# Fitting a minibinder to a HicB-like antitoxin

The surface this binder covers has an exposed strand edge, a neighbouring helix that mixes hydrophobic side chains with acidic ones, and a stretch of helix and loop farther along the chain. It belongs to a HicB-like antitoxin domain-containing protein from Bacillota. The binder is a 76-residue miniprotein with three strands and two helices.

Target sequence: MDKRMYFAVFEPDDESEGYTVTFPDLPGCITEGDSFEEAAANAREALELHLWGMEQDGDDIPTPSKPESITTPPGAFLVPVEAWMDLVRNEMAQQSVNTMVTMPRWLKEAAQQAGINFSQLLQEVVKERLGILDHR

Starting binder: MYRLEISMRDENGKRRYVIYEEPLSEEEVEEAIEEAFERYSDMEIISFSLRKVESEESHERLAERVKKLFRRYRRR

Folding the sequences together gives this model.
């Protein structure tokens, strides 16, 4: 599992119970939450998107700083956040493109009655024909 | 110039993404973020990802402005 951990800075919002979240090693990775729990969940999603985008652009991904080397504003604190890169790569690679297919109406109706997921089946067959094996 | 990517959650909790294919200037990023809050008002905007394309200066200043936009529009 390709896991990467970065420290986030959680900064309490003066006017709410929420937090703004940024990553010192990844400037521009920004999120927030209306509670600590929401901010923490959003931080993982934000980290995953940012790292994925860096991979798409071919950027060098910075080495995570040690927590003792990170300076935080008064009242802010560090939270370790872990990204699972193989999961986010799969999610982003599965962003749909519309692909038009045709089939006889009787076949479509029969397949739907059988609960066949056309998109999933098509992808599985395409992967098999390309020699891409899904080993678990 | 900056790459801008936005993550969101729709009314059913499903993740949605807005990915800008071309880099944006600082002004264009701010305009895009304001437009996103208006255009996708039926969704919950979760995060912004800003990546500098040409230089390292400014990213902290832009990130601070984006944080302020997040706070302003999340307050309804």
């Amino acid at each position: 599992m390709d896991k990467r951990m970065y420290f986030a800075v959680f900064e309490p919002d003066d006017e709410s119970e929420g937090y703004t979240v940024t990553f010192p090693d990844l400037p521009g990775c920004i999120t927030e939450g209306d509670s600590f729990e929401e901010a923490a969940a959003n931080a993982r999603e934000a980290l995953e998107l940012h790292l994925w985008g860096m991979e798409q652009d071919g950027d060098d991904i910075p080495t995570p700083s040690k927590p003792e080397s990170i300076t935080t504003p008064p009242g802010a604190f560090l939270v370790p956040v872990e990204a699972w890169m193989d999961l986010v790569r799969n999610e982003m690679a599965q962003q749909s493109v519309n692909t038009m297919v045709t089939m006889p109406r009787w076949l479509k109706e029969a397949a739907q009655q059988a609960g066949i997921n056309f998109s999933q089946l098509l992808q599985e067959v395409v992967k098999e024909r390309l020699g891409i094996l899904d080993h678990r | 110039m900056y790459r801008l990517e936005i993550s969101m959650r729709d009314e059913n909790g499903k993740r949605r993404y807005v990915i800008y294919e071309e880099p944006l200037s600082e002004e264009e990023v701010e305009e895009a973020i304001e437009e996103a809050f208006e255009r996708y008002s039926d969704m919950e905007i979760i995060s912004f990802s800003l990546r500098k394309v040409e230089s390292e200066e400014s990213h902290e200043r832009l990130a601070e402005r984006v944080k302020k936009l997040f706070r302003r529009y999340r307050r309804r």

Every structure here comes from a model, and every binding effect is predicted from those structures rather than measured. Each mutant is compared with the parent sequence, meaning the best design so far, and its substitutions carry forward only if it ranks higher.

## The third strand and the acidic helix

The mutant S47V ranks about level with the starting design. In the binder's third strand, serine rests against target T31 and A46, while valine touches target E45, A46 and L49. The more hydrophobic side chain seems to trade neighbours without a net gain.

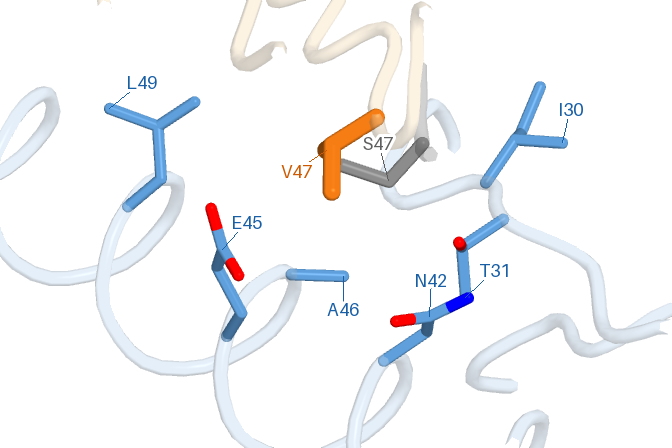
S47V, with the old side chain in gray, the new one in orange, and target residues including T31, E45, A46 and L49 in blue. Each close-up shows one of several predicted models, with close polar atoms joined by dashes; a bond that most other predictions lack is treated as absent in the text.

S49W/L50V/R74Y is predicted to bind far worse. In the parent sequence, S49 hydrogen-bonds to target H50, L50 pairs its backbone with target G28, and R74 forms a salt bridge with target E32. The mutant cannot be placed reliably on the target. Crowding by tryptophan and loss of the charge pair are both plausible causes.

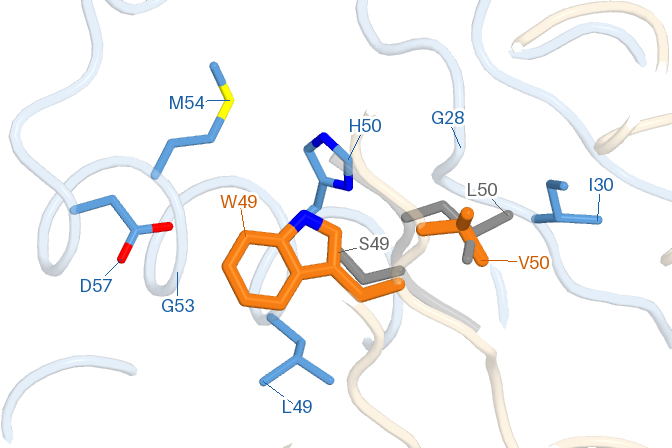
S49W and L50V near target G28, I30, L49 and H50.

R15N leaves the ranking essentially unchanged. On the binder's second strand, arginine forms salt bridges with target E45, E48 and E91, but also lies near the positive target R44. Asparagine hydrogen-bonds to target E91 and, through its backbone, Q95. These bonds and reduced repulsion may offset the lost attraction.

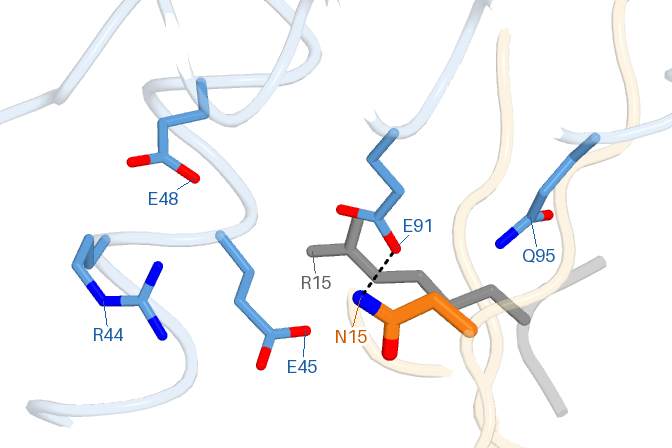
R15N beside target R44, E45, E48, E91 and Q95.

E5R/S47A ranks higher and becomes the parent sequence. Position 5, in the binder's first strand, keeps its contact with target L49, and arginine also reaches target G53 and forms a salt bridge with D57. A positive charge plausibly suits this acidic patch better than a negative one. Binder A47 stays against target A46 but leaves T31. Nearby, binder R9 gains a hydrogen bond to target N42, while binder R51 loses touch with target G53. Neither substitution is tested alone, so they share the credit.

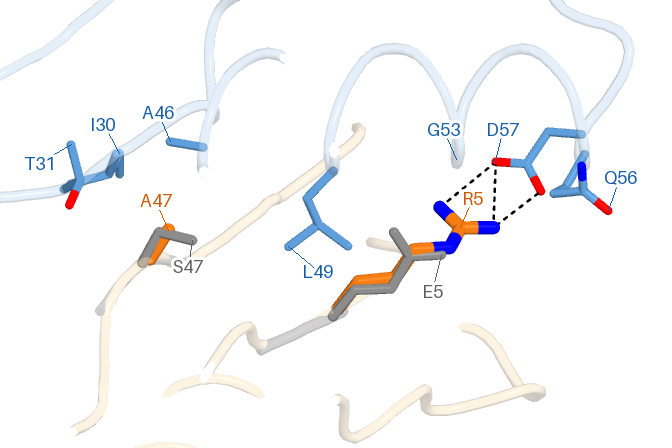
E5R and S47A with target A46, L49, G53 and D57.

E21P/F70M ranks lower than this new parent sequence. Neither original residue holds a steady contact in the parent's model, although F70 touches the target in the starting design. The loop proline now meets target T99, and the methionine in the second helix meets target T31 and E32, while binder Y17 loses target Q95. These contacts do not clearly explain the decline.

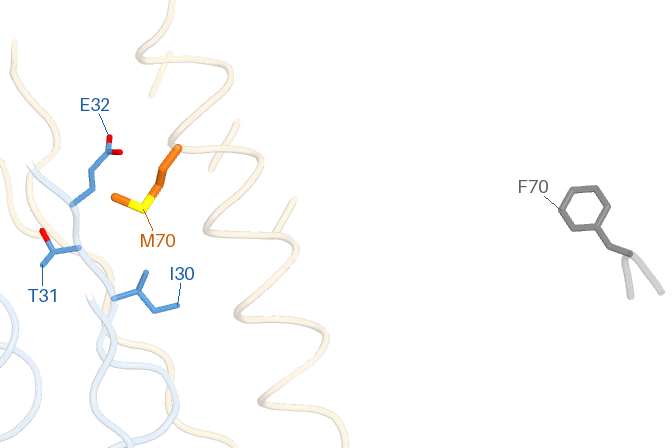
F70M near target I30, T31 and E32, with the old binder laid onto the new pose.

Predicted binding is far worse for I46L/A47N/L50S. All three positions lie in the third strand, where the parent sequence makes backbone hydrogen bonds to target T31 and G28 and tucks A47 against target A46. No dependable bound arrangement emerges for the mutant. Polar replacements for alanine and leucine may disturb the strand's packing.

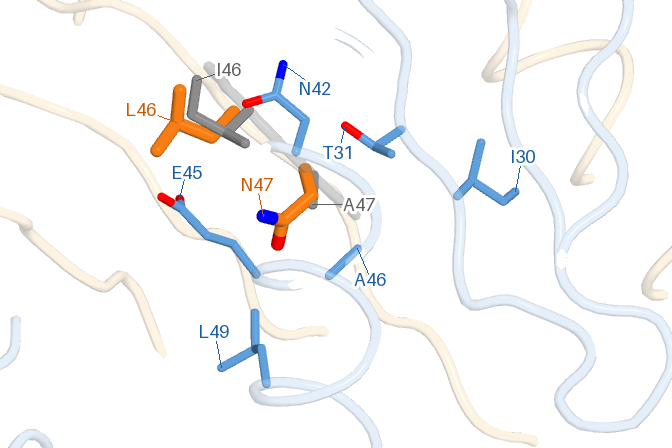
I46L and A47N near target T31, N42, E45 and A46.

## Charged contacts across the binder's sheet

R15K ranks about the same as the parent sequence. Arginine's salt bridges to target E45 and E48 give way to a lysine bridge to target E91. With several acidic partners in reach, this position appears to have some freedom.

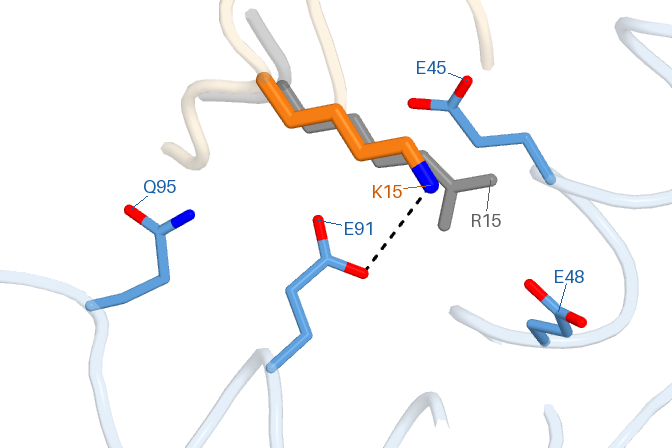
R15K among target E45, E48, E91 and Q95.

R15L/F48T is predicted to bind worse. Leucine still touches target E45 but cannot form salt bridges, and binder R9 also loses its bonds to target N42 and E45. Binder T48 preserves the backbone pairing with target I30. The cost could come from the thinner polar network, from replacing a large hydrophobic residue in the third strand, or both.

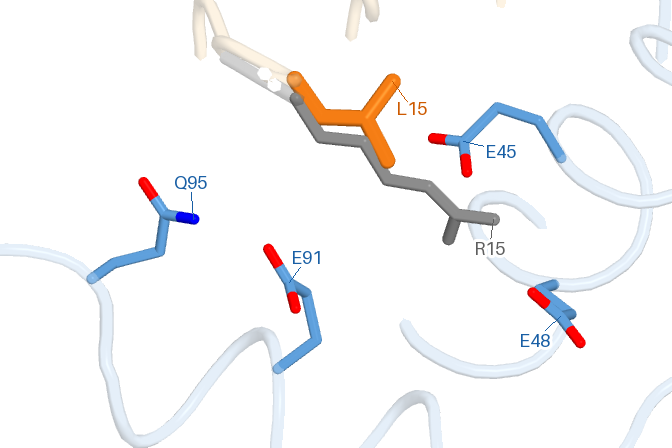
R15L with target E45, E48, E91 and Q95.

R5F/R9E/F48D ranks far lower, and its position on the target is uncertain. It removes the arginines that pair with target D57 and E45, and puts aspartate where the binder's backbone meets target I30. So large a shift toward negative charge probably suits this acidic surface poorly.

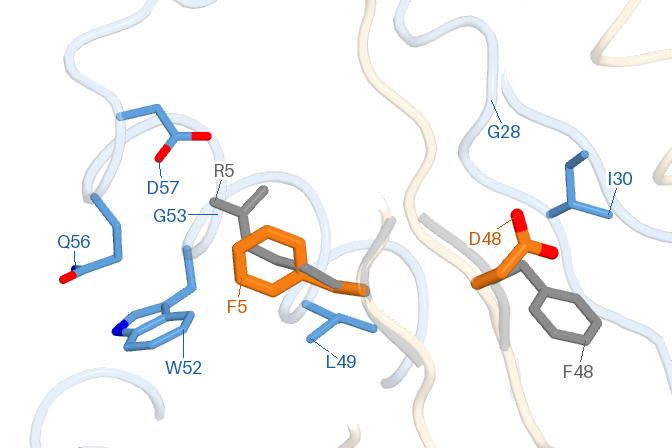
R5F and F48D near target I30, L49, G53 and D57.

R9T/Y17Q/F48V also falls far below the parent sequence. Threonine loses the bonds that R9 makes to target N42 and E45. Glutamine keeps target M92 and pairs its backbone with target N98, but gives up tyrosine's contacts with target L49 and Q95. Binder V48 retains its backbone bond, so the visible losses are at positions 9 and 17.

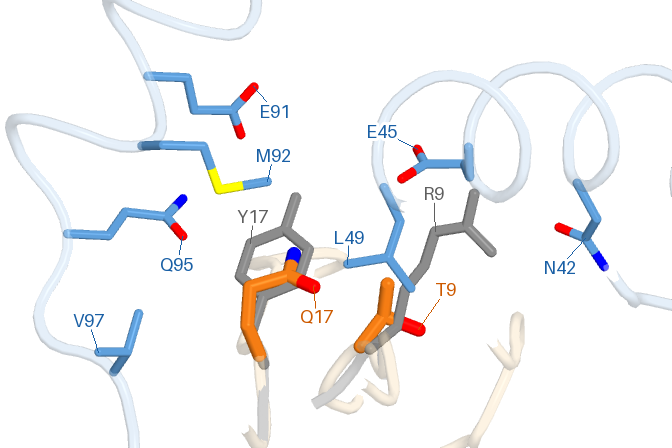
Y17Q and R9T with target N42, E45, L49, M92 and Q95.

The mutant R15H/R51Y ranks lower. Histidine hydrogen-bonds to target E91 in place of the salt bridges to E45 and E48. In the third strand, tyrosine keeps arginine's contact with target M54 and D59 but not its salt bridge to D59. Lost charge is an incomplete explanation, since R15N is tolerated.

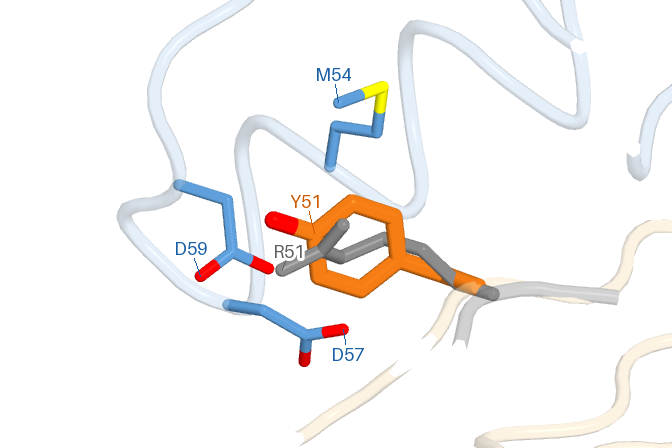
R51Y beside target M54, D57 and D59.

R15Q/F48S is predicted to bind far worse, and the model offers no trustworthy complex. Glutamine removes the charge that pairs with target E45 and E48, but the similar asparagine does so harmlessly, which casts suspicion on serine. Because binder F48 contacts target I30 through its backbone, its side chain may matter mainly for supporting the binder's own fold.

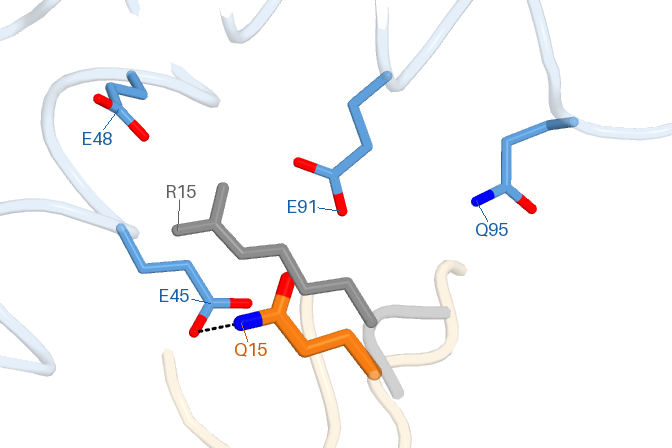
R15Q near target E45, E48, E91 and Q95.

## The strand pairings and their flanks

E22D/I46V/H59Y is predicted to bind better, and all three substitutions carry forward. Binder E22 and H59 have no steady contacts in the parent sequence. Now the shorter D22 hydrogen-bonds from its loop to target T102, and Y59 in the second helix lies against target P27 and G28. Binder V46 keeps isoleucine's contacts with target T31, N42 and E45. Binder E21 also gains a backbone pairing with target M100, suggesting a more extended interface, though no single substitution can claim the gain.

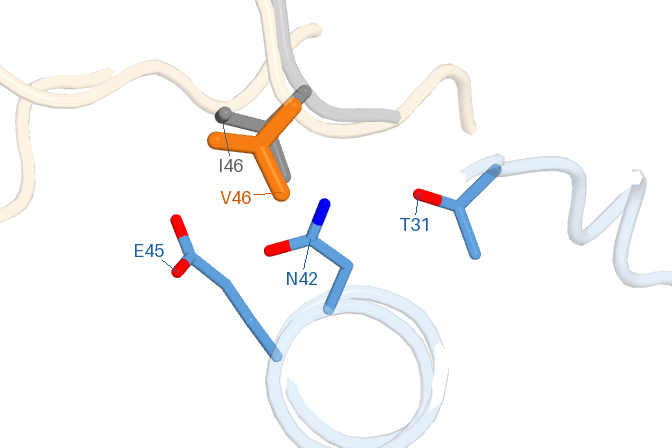
I46V with target T31, N42 and E45.

I19R/R51P makes no appreciable difference to the ranking. In the second strand, arginine loses isoleucine's contact with target V97 but keeps the backbone bonds to target N98 and M100. Proline gives up salt bridges to target D57 and D59 and touches target H50 instead, hinting that those bridges are dispensable.

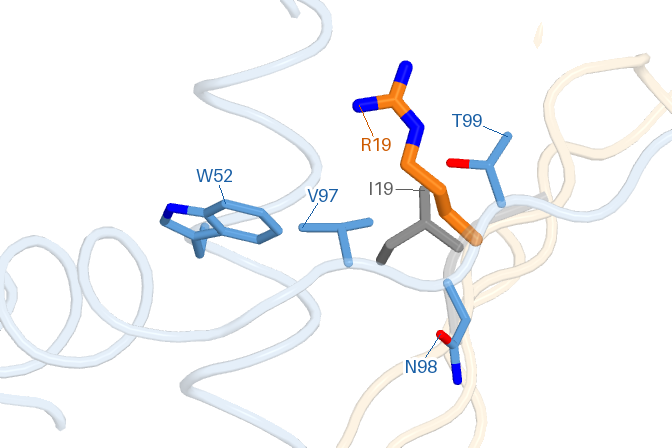
I19R near target W52, V97, N98 and T99.

F37Y/F48V ranks higher and takes over as the parent sequence. Position 37, in the binder's first helix, has no steady target contact before or after, and V48 keeps the same backbone bond to target I30. The contacts do not explain the gain, although valine is hydrophobic and generally favors strands. The result also suggests that R9T/Y17Q/F48V suffers mainly from its other substitutions.

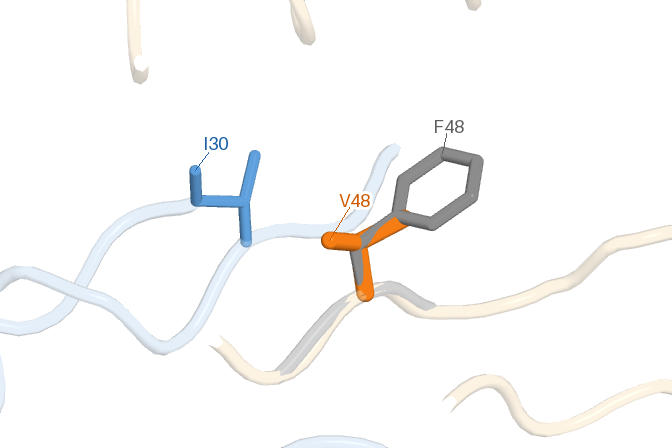
F48V beside target I30.

V18F/R39D/K67L is predicted to bind worse. Binder F18 keeps valine's contacts with target N98 and M100, D39 forms a salt bridge with target K108 where arginine only grazes M100, and L67 adds target I30 to its contact with T20. However, binder R15 loses contacts with target E91 and Q95, and binder D22 loses its bond to the backbone of target T102. These losses may outweigh the additions.

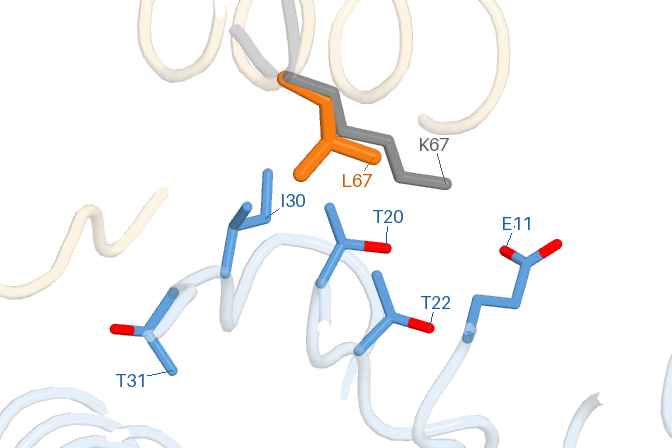
K67L near target E11, T20, T22 and I30.

M8L/E21P/A63I ranks lower as well. Binder position 8 only brushes target E45 either way, while I63 fits against target P27 and I30 more closely than alanine does. Proline has no backbone amide hydrogen to donate, and the pairing of position 21 with target M100 disappears, along with binder D22's bonds to target T102. Both mutants containing E21P rank lower, though neither isolates it.

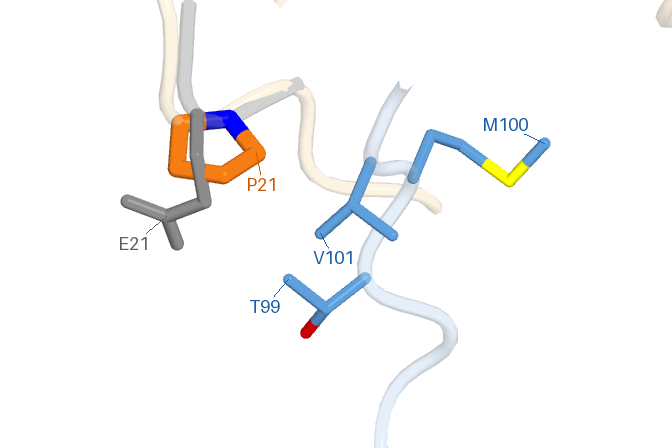
E21P with target T99, M100 and V101.

R51V is predicted to bind better and is kept. Arginine lies against target M54 and forms salt bridges with D57 and D59, whereas valine only skims target H50, M54 and D59. The gain belongs to this substitution, yet the contacts do not account for it. A compact, strand-favoring residue may suit the position better than arginine, tyrosine or proline.

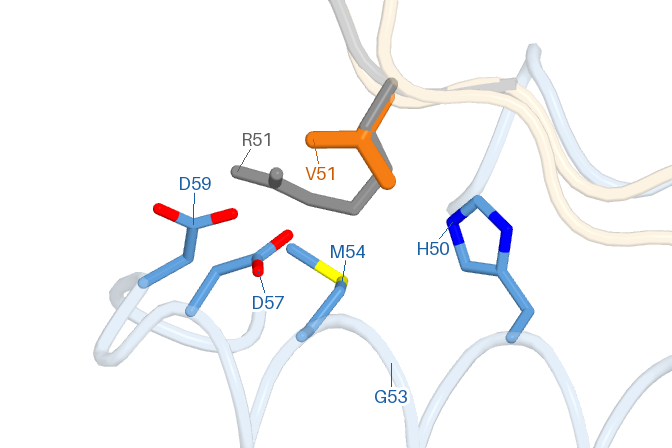
R51V near target H50, M54, D57 and D59.

## The whole interface

The best design combines E5R/E22D/F37Y/I46V/S47A/F48V/R51V/H59Y. It ranks far higher than the starting design, and its interface is predicted with confidence.

Final sequence: MYRLRISMRDENGKRRYVIYEDPLSEEEVEEAIEEAYERYSDMEIVAVSLVKVESEESYERLAERVKKLFRRYRRR

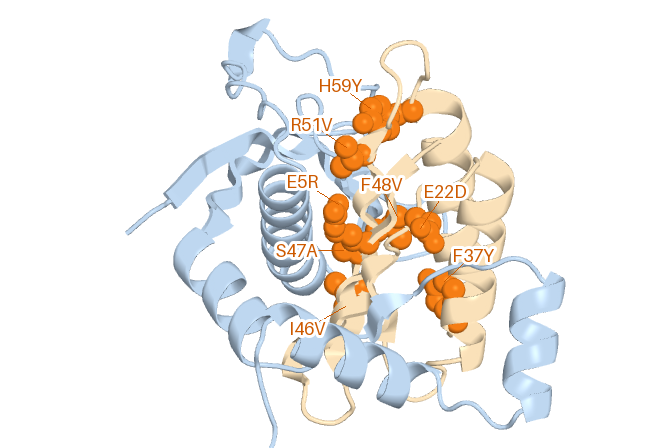
The final complex, with the target in pale blue, the binder in pale orange, and side chains that differ from the start as orange spheres.

The predictions favor a binder that pairs backbones with the target along both its second and third strands. Binder positions 46, 48 and 50 bond to target T31, I30 and G28, while positions 17, 19 and 21 pair with target N98 and M100. The third strand fares best with valine at 46, 48 and 51, a small residue at 47, serine at 49 facing target H50, and leucine at 50.

Over the acidic helix, the favored designs have arginines at binder positions 5 and 9 for target D57 and E45, and tyrosine at 17 against target L49 and M92. Binder position 15 accepts arginine, lysine or asparagine. At the margins, the best design offers a short hydrogen-bonding side chain at 22 to target T102 and an aromatic ring at 59 to target P27 and G28.

The predictions argue against polar residues at binder positions 48 and 50, a bulky one at 49, proline at 21, and giving up R9 or Y17. Each of those warnings is inferred from mutants with several substitutions, so none rests on an isolated test.